# Mutating a nanobody against an archaeal acetyltransferase

The starting design is a 119-residue nanobody modelled against an archaeal ribosomal-protein-alanine N-acetyltransferase.

Target sequence: MFSVIKIASETLTEQYNPSLFNYFYETYPQGFLVAEKAHKIIGFIVGVKTSINSARILMLSVSKPYRRQKIGSTLLKQFIEQITKEHIRNITLEVRTKNHEAIKFYEKHDFKITNKITKFYQNGEDAYIMEKTLF

Starting design: QVQLQESGGGLVQAGGSLRLSCAASGFIFNYYLMGWYRQAPGKEREFVAAIEDGLPPAYADSVKGRFTISRDNAKNTVYLQMNSLKPEDTAVYYCAAFLVTVAGTEEYWGQGTQVTVSS

Structure prediction before any mutation:
């Protein structure tokens, strides 16, 4: 637990605000999963509960040298398994409408586009809301 | 365009209270993690409190039990109630908004409001 938090905090210094990581871990640690290889963090997923029956994926990241090795799929499957044990019935996320690779990845895991929000991102890009019903 | 405007800062005696407000516009407020950070002269900006829609708030250890963050989604506003203020709480307080999605994290900052706690 401490080593995972320490390694994630070191990664946050380069890409993410450390206080964001601390917030999500403190408020919903079950939604914070990491992938390790040779005692190094190589990827992680962060999700949160948005209601008693719903969750939202906020982060899914795999270190560049380890991409295309199904680590992202494994993290996603483990996250879904975890929240299913907590009786979450619905899971959502937001992706750029132009990120066809990400959309295809989530569609392979039975997420579907259910909505579009225009000008959602800082540069004016649109987002799709993608959603998976668990049970 | 995303804009954050803090208000409610000022001069207060030790042991006193202040309530900061941050009015937000230009985005769908409910998707954002809202937070307060502070920066004293000669020090790095530090986390004070944060709140995501639907989750409990979190606080820095130095302010737990004294500060309360809350949000009003209907008014696109986040608040920081500061009680039992100490001279060490003297700083510029910044409102921050974070959009965290699998596409990455976007952050926005207000201009800050001065809080001065006299002994």

The structures and binding effects described here, however plausible, are computed rather than measured. Numbering is sequential along each chain.

The binder's CDR2 loop gathers around Tyr23 on a target helix, while its framework meets target Ser19. CDR3 reaches across the target's strand residues Leu58, Met59 and Glu94 to a loop bearing Phe120, Tyr121 and Gln122. In CDR1, binder Tyr31 lies against target Arg56, Glu94, Ile117 and Phe120.

Each round mutates the parent sequence, the best design so far, and is judged against it. Only improvements carry forward.

## Round 1: Glu52Asp

Problem: Does Glu52Asp push predicted affinity up or down?

Solution: Up, and Asp52 joins the parent sequence. This CDR2 residue keeps its packing and backbone hydrogen bond with target Tyr23 but loses a salt bridge to target Arg56. The bridge seems dispensable, though the contacts leave the gain unexplained.

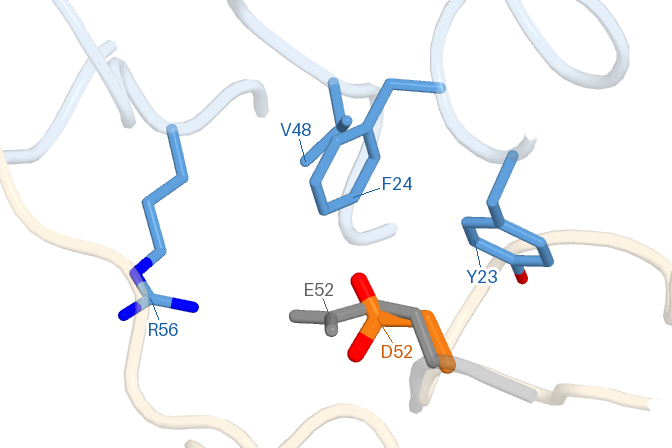
Glu52Asp, with the old side chain gray, the new one orange, and target Tyr23, Phe24, Val48 and Arg56 blue. Dashes in these pictures mark polar contacts in a single prediction; only those that persist from model to model count as bonds in the text.

## Round 2: Leu55Gln and Ala58Gly

Problem: Is the Leu55Gln, Ala58Gly variant predicted to be better, worse or tied?

Solution: Better, and both CDR2 mutations carry forward. Leu55 rests against target Tyr23, Thr27 and Val48, whereas Gln55 hydrogen-bonds to the backbone of target Lys49. Gly58 gives up most of alanine's contact with Tyr23. The new polar bond may outweigh the lost packing, but neither mutation is tested alone.

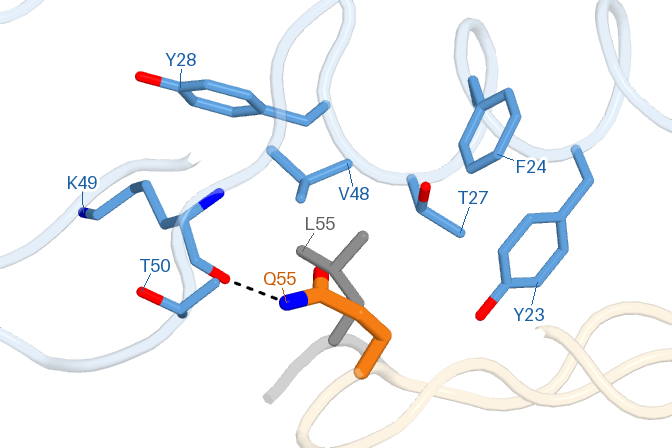
Leu55Gln with target Tyr23, Thr27, Val48 and Lys49.

## Round 3: Ala103Tyr

Problem: What is the expected binding outcome of Ala103Tyr?

Solution: Probably much weaker binding. In CDR3, alanine nestles against target Arg96 and Tyr121. Tyrosine loses both and only grazes other residues, while binder Thr101 leaves target Glu94. The ring may be too large for this space.

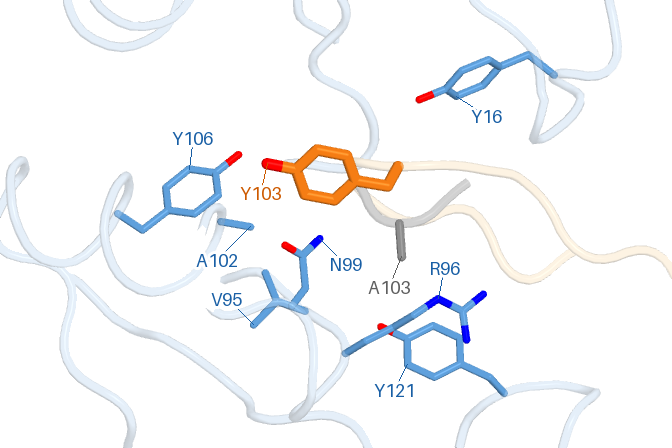
Ala103Tyr with target Tyr16, Arg96 and Tyr121.

## Round 4: Tyr31Asn and Gln55Leu

Problem: Should you prioritize Tyr31Asn with Gln55Leu when choosing binders to make?

Solution: No; predicted binding falls sharply. The pair removes the ring lying on target Arg56, Glu94, Ile117 and Phe120, and the amide bonded to target Lys49. The variant cannot be placed reliably, and either change could contribute.

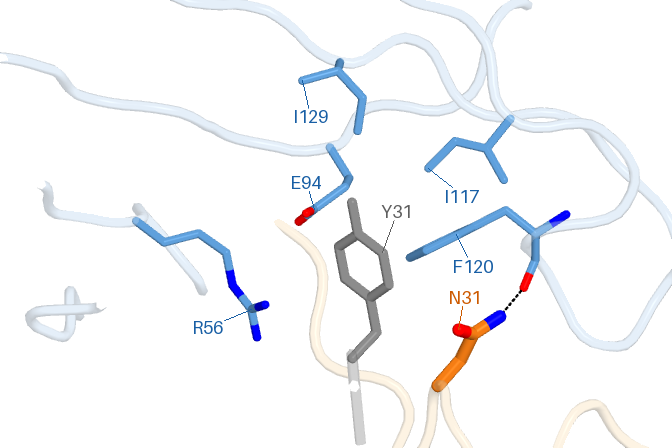
Tyr31Asn with target Arg56, Glu94, Ile117 and Phe120.

## Round 5: Leu99Phe

Problem: Which way does Leu99Phe move modelled affinity?

Solution: Far down. Both side chains touch target Phe120 and Tyr121, but other CDR3 contacts suffer. Binder Thr101 loses target Glu94, and binder Glu106 loses target Tyr121 and its hydrogen bond to the Gln122 backbone. The bulkier ring plausibly displaces its neighbours.

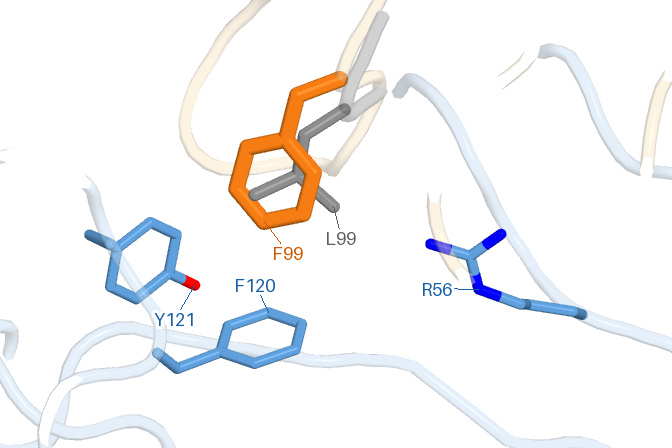
Leu99Phe with target Arg56, Phe120 and Tyr121.

## Round 6: Val100Ile

Problem: Which tag fits the prediction for Val100Ile: better, worse or tie?

Solution: Tie, so valine stays. Isoleucine keeps the same hydrophobic partners, target Phe24, Leu58 and Met59, and the backbone hydrogen bond to target Arg56. The patch appears to accept an extra carbon without rewarding it.

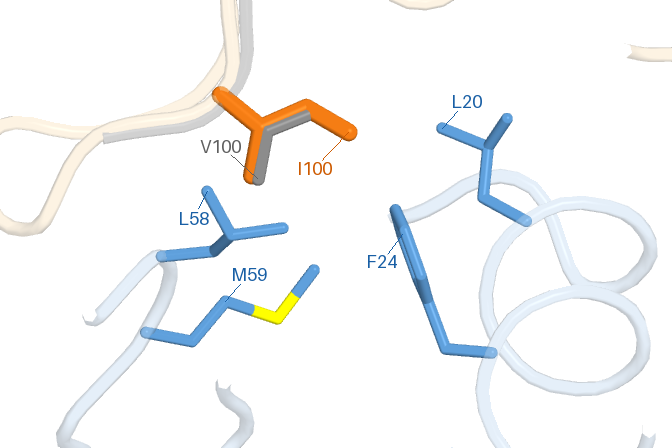
Val100Ile with target Phe24, Leu58 and Met59.

## Round 7: Tyr31Pro and Tyr108Glu

Problem: What should we expect from Tyr31Pro with Tyr108Glu?

Solution: Probably greatly diminished binding. Pro31 retains only target Phe120, and Glu108 in CDR3 scarcely reaches target Gln122, where tyrosine rests. Binder Pro56 and Leu99 also lose target Thr27 and Tyr121, respectively. Lost aromatic surface is a likely cause, though each mutation's share is unknown.

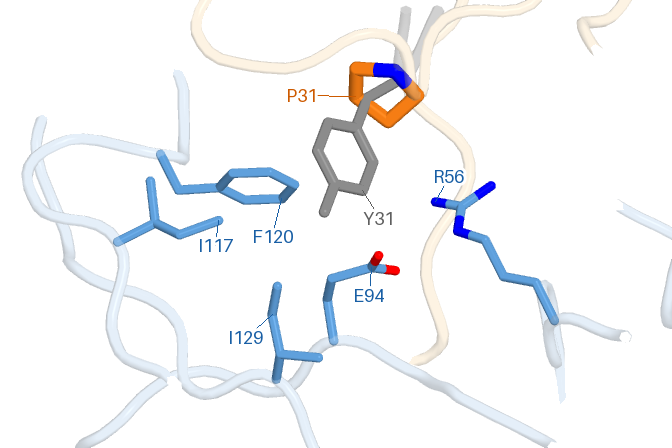
Tyr31Pro with target Arg56, Glu94, Ile117 and Phe120.

## Round 8: Pro57Leu

Problem: Does Pro57Leu deserve priority?

Solution: No; computed binding drops steeply. Proline only brushes target Tyr23, and the variant has no dependable pose, so contacts explain little. Proline's rigidity may help shape CDR2.

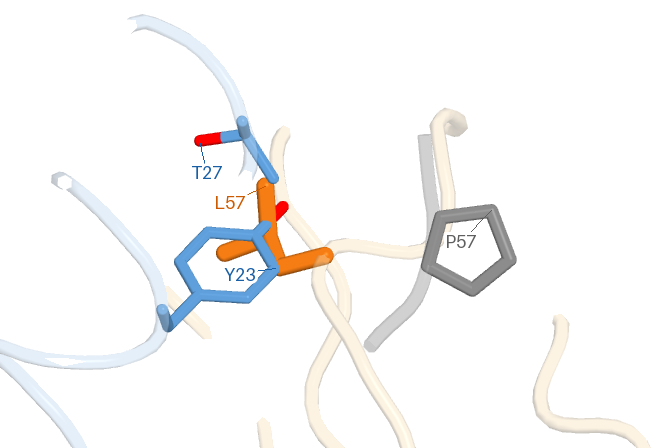
Pro57Leu laid onto the parent's pose, with target Tyr23 and Thr27.

## Round 9: Tyr31Thr

Problem: Does Tyr31Thr raise or lower predicted affinity?

Solution: It lowers it. Threonine merely skims target Arg56 and Phe120 and loses Glu94 and Ile117. This mutation isolates position 31 and suggests that a short side chain cannot span the surface tyrosine covers.

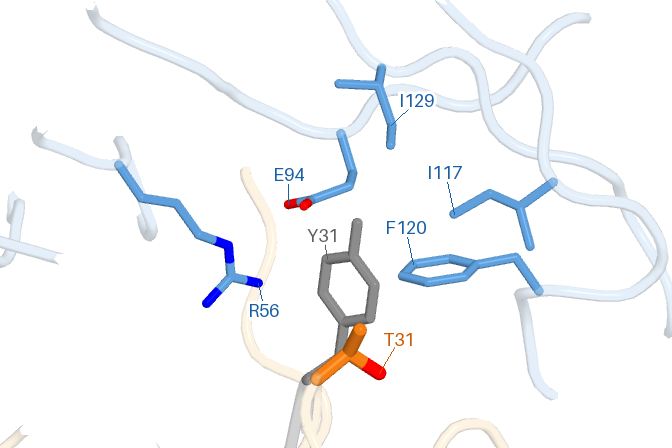
Tyr31Thr with target Arg56, Glu94, Ile117 and Phe120.

## Round 10: Thr101Arg

Problem: Better, worse or tie: what is predicted for Thr101Arg?

Solution: Far worse. This CDR3 threonine sits against target Glu94 and Tyr121. Arginine could in principle pair with the glutamate, yet no trustworthy bound arrangement emerges. It may simply lack room.

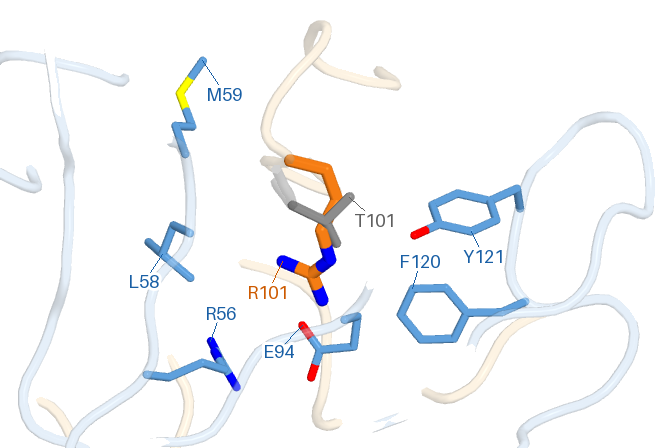
Thr101Arg with target Arg56, Glu94 and Tyr121.

## Round 11: Phe98Ile

Problem: How is Phe98Ile expected to affect binding?

Solution: It probably weakens it. Phenylalanine reaches from CDR3 to target Leu20, while isoleucine finds no lasting partner. Binder Leu33 also loses Leu20, and although binder Val100 picks it up, that apparently cannot replace the ring.

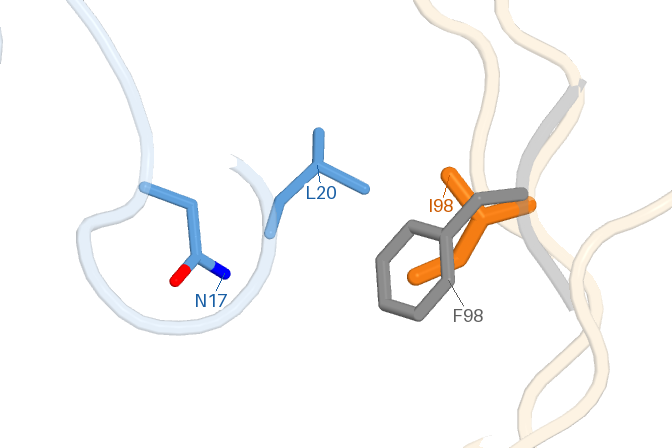
Phe98Ile with target Asn17 and Leu20.

## Round 12: Gly58Glu

Problem: Should Gly58Glu be high on your list to make?

Solution: No; predicted binding is much poorer. Glycine lies at the edge of contact with target Tyr23, and the variant's placement is uncertain. A long, charged side chain may fit badly beside that ring.

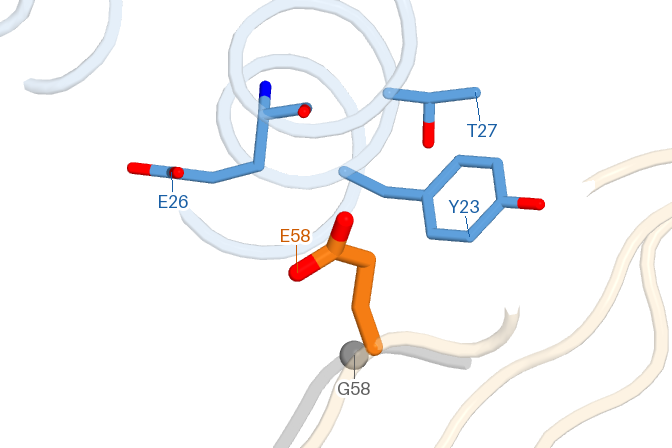
Gly58Glu with target Tyr23, Glu26 and Thr27.

## Round 13: Thr101Ile

Problem: Does Thr101Ile send computed affinity up or down?

Solution: Down, by a wide margin. Isoleucine keeps threonine's branching but replaces its hydroxyl with a larger, nonpolar group. With no reliable pose, we can only infer that the space by target Glu94 and Tyr121 prefers something small and polar.

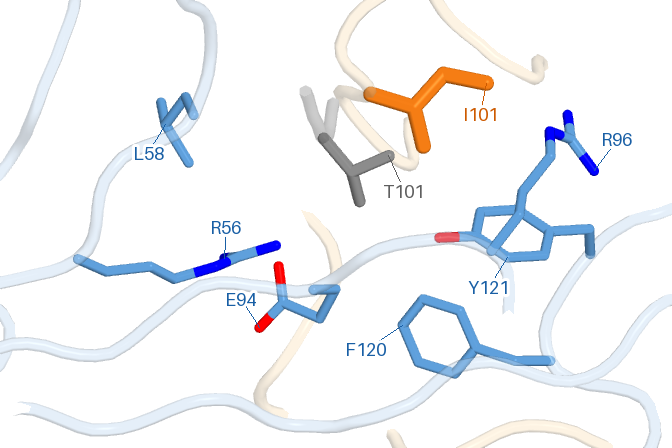
Thr101Ile with target Glu94, Arg96 and Tyr121.

## Round 14: Asp52Leu

Problem: Would you tag Asp52Leu as better, worse or a tie?

Solution: Better in the prediction, and Leu52 enters the parent sequence. It keeps aspartate's contacts with target Tyr23 and adds packing against target Val48. Binder Gln55 gains a hydrogen bond to target Thr27, while binder Leu33 loses target Leu20. A hydrophobic residue seems to suit this spot better than either acid.

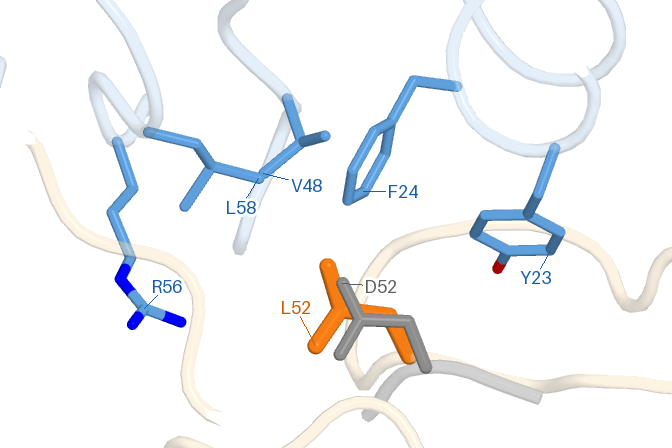
Asp52Leu with target Tyr23, Phe24 and Val48.

## Round 15: Tyr31Arg and Asp53Asn

Problem: What binding outcome is expected from Tyr31Arg with Asp53Asn?

Solution: Probably little change, so neither is kept. Arg31 retains target Ile117, Phe120 and the backbone hydrogen bond to Arg56 that tyrosine now makes. Its salt bridge with target Glu94 may offset losing Ile129 and approaching the like charge of Arg56. In CDR2, either residue at 53 hardly meets target Lys49 and Thr50.

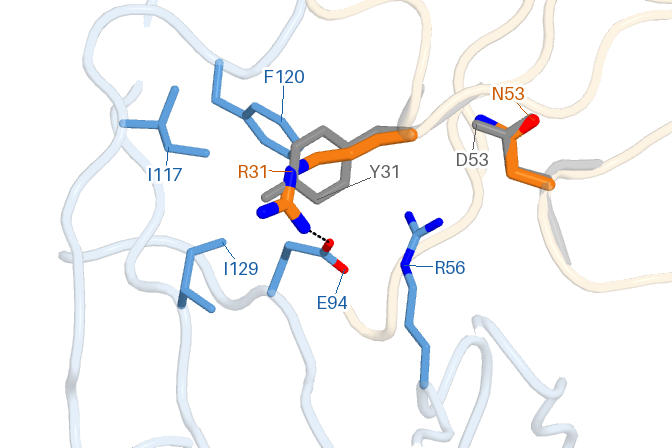
Tyr31Arg and Asp53Asn with target Arg56, Glu94 and Phe120.

## Round 16: Tyr31Leu and Val100Ala

Problem: Is Tyr31Leu with Val100Ala worth prioritizing?

Solution: No; modelled binding falls heavily. Leu31 holds target Arg56 and Phe120 but loses Glu94, Ile117 and Ile129. Ala100 keeps valine's hydrophobic partners but loses its backbone hydrogen bond to Arg56. Either reduction in size could matter.

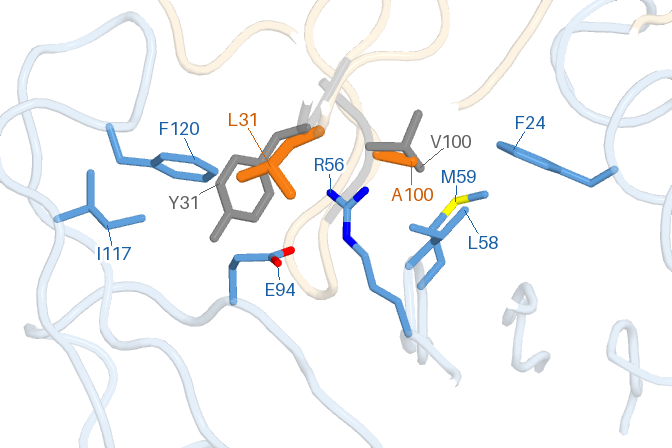
Tyr31Leu and Val100Ala with target Phe24, Arg56, Leu58 and Phe120.

## Round 17: Gly104Ser and Tyr108Ser

Problem: Do Gly104Ser and Tyr108Ser together push predicted affinity up or down?

Solution: Neither direction, it seems, and the parent sequence stands. Ser104 hydrogen-bonds to target Arg96, where glycine has no stable contact, and Ser108 replaces packing on target Gln122 with a hydrogen bond. Binder Val102 gains target Leu93 and Glu94, but CDR3 loses packing on target Phe24, Met59 and Arg96. The changes may cancel.

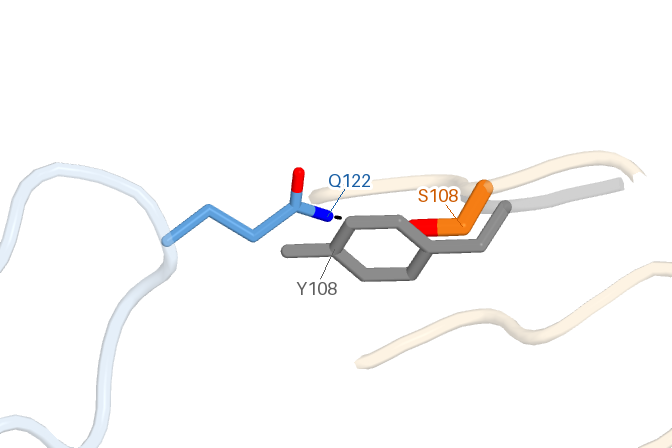
Tyr108Ser with target Gln122.

## Round 18: Thr101Leu

Problem: Is Thr101Leu predicted to come out better, worse or level?

Solution: Much worse. Leucine still touches target Tyr121 and gains a backbone hydrogen bond to target Tyr16. However, it loses Glu94 and the hydrogen bond threonine now makes to Tyr121, and binder Ala103 also leaves Tyr121. As with arginine and isoleucine, extra bulk or the missing hydroxyl may be responsible.

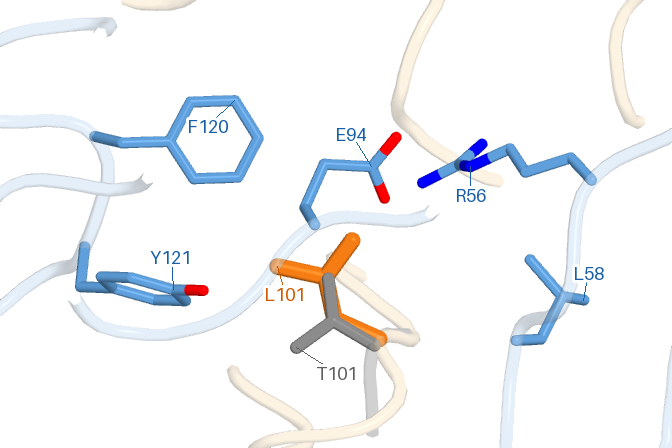
Thr101Leu with target Glu94, Phe120 and Tyr121.

## The resulting design

The best design combines Glu52Leu, Leu55Gln and Ala58Gly, all in CDR2, and is predicted to bind far better than the start.

Final sequence: QVQLQESGGGLVQAGGSLRLSCAASGFIFNYYLMGWYRQAPGKEREFVAAILDGQPPGYADSVKGRFTISRDNAKNTVYLQMNSLKPEDTAVYYCAAFLVTVAGTEEYWGQGTQVTVSS

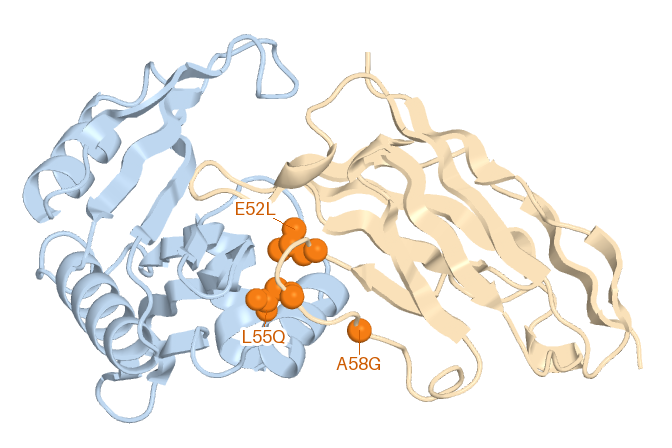
The final complex, with the target pale blue, the binder pale orange and side chains that differ from the start as orange spheres.

## What this target wants

In CDR2, the predictions favor hydrophobic Leu52 against target Tyr23 and Val48. They also favor polar Gln55, bonded to target Thr27 and Lys49, in combination with Gly58. In CDR1, position 31 appears to need reach across the target's Arg56, Glu94, Ile117 and Phe120. Tyrosine supplies it, and arginine ties when accompanied by Asp53Asn.

In CDR3, they favor aromatic Phe98 on target Leu20, leucine over phenylalanine at 99, and valine or isoleucine at 100 on the target's hydrophobic patch. Small, polar Thr101 and compact Ala103 suit the space beside target Tyr121.

The predictions argue against shortening position 31, adding bulk at 99, 101 or 103, and placing leucine at 57 or glutamate at 58, even though those last two positions make little direct contact.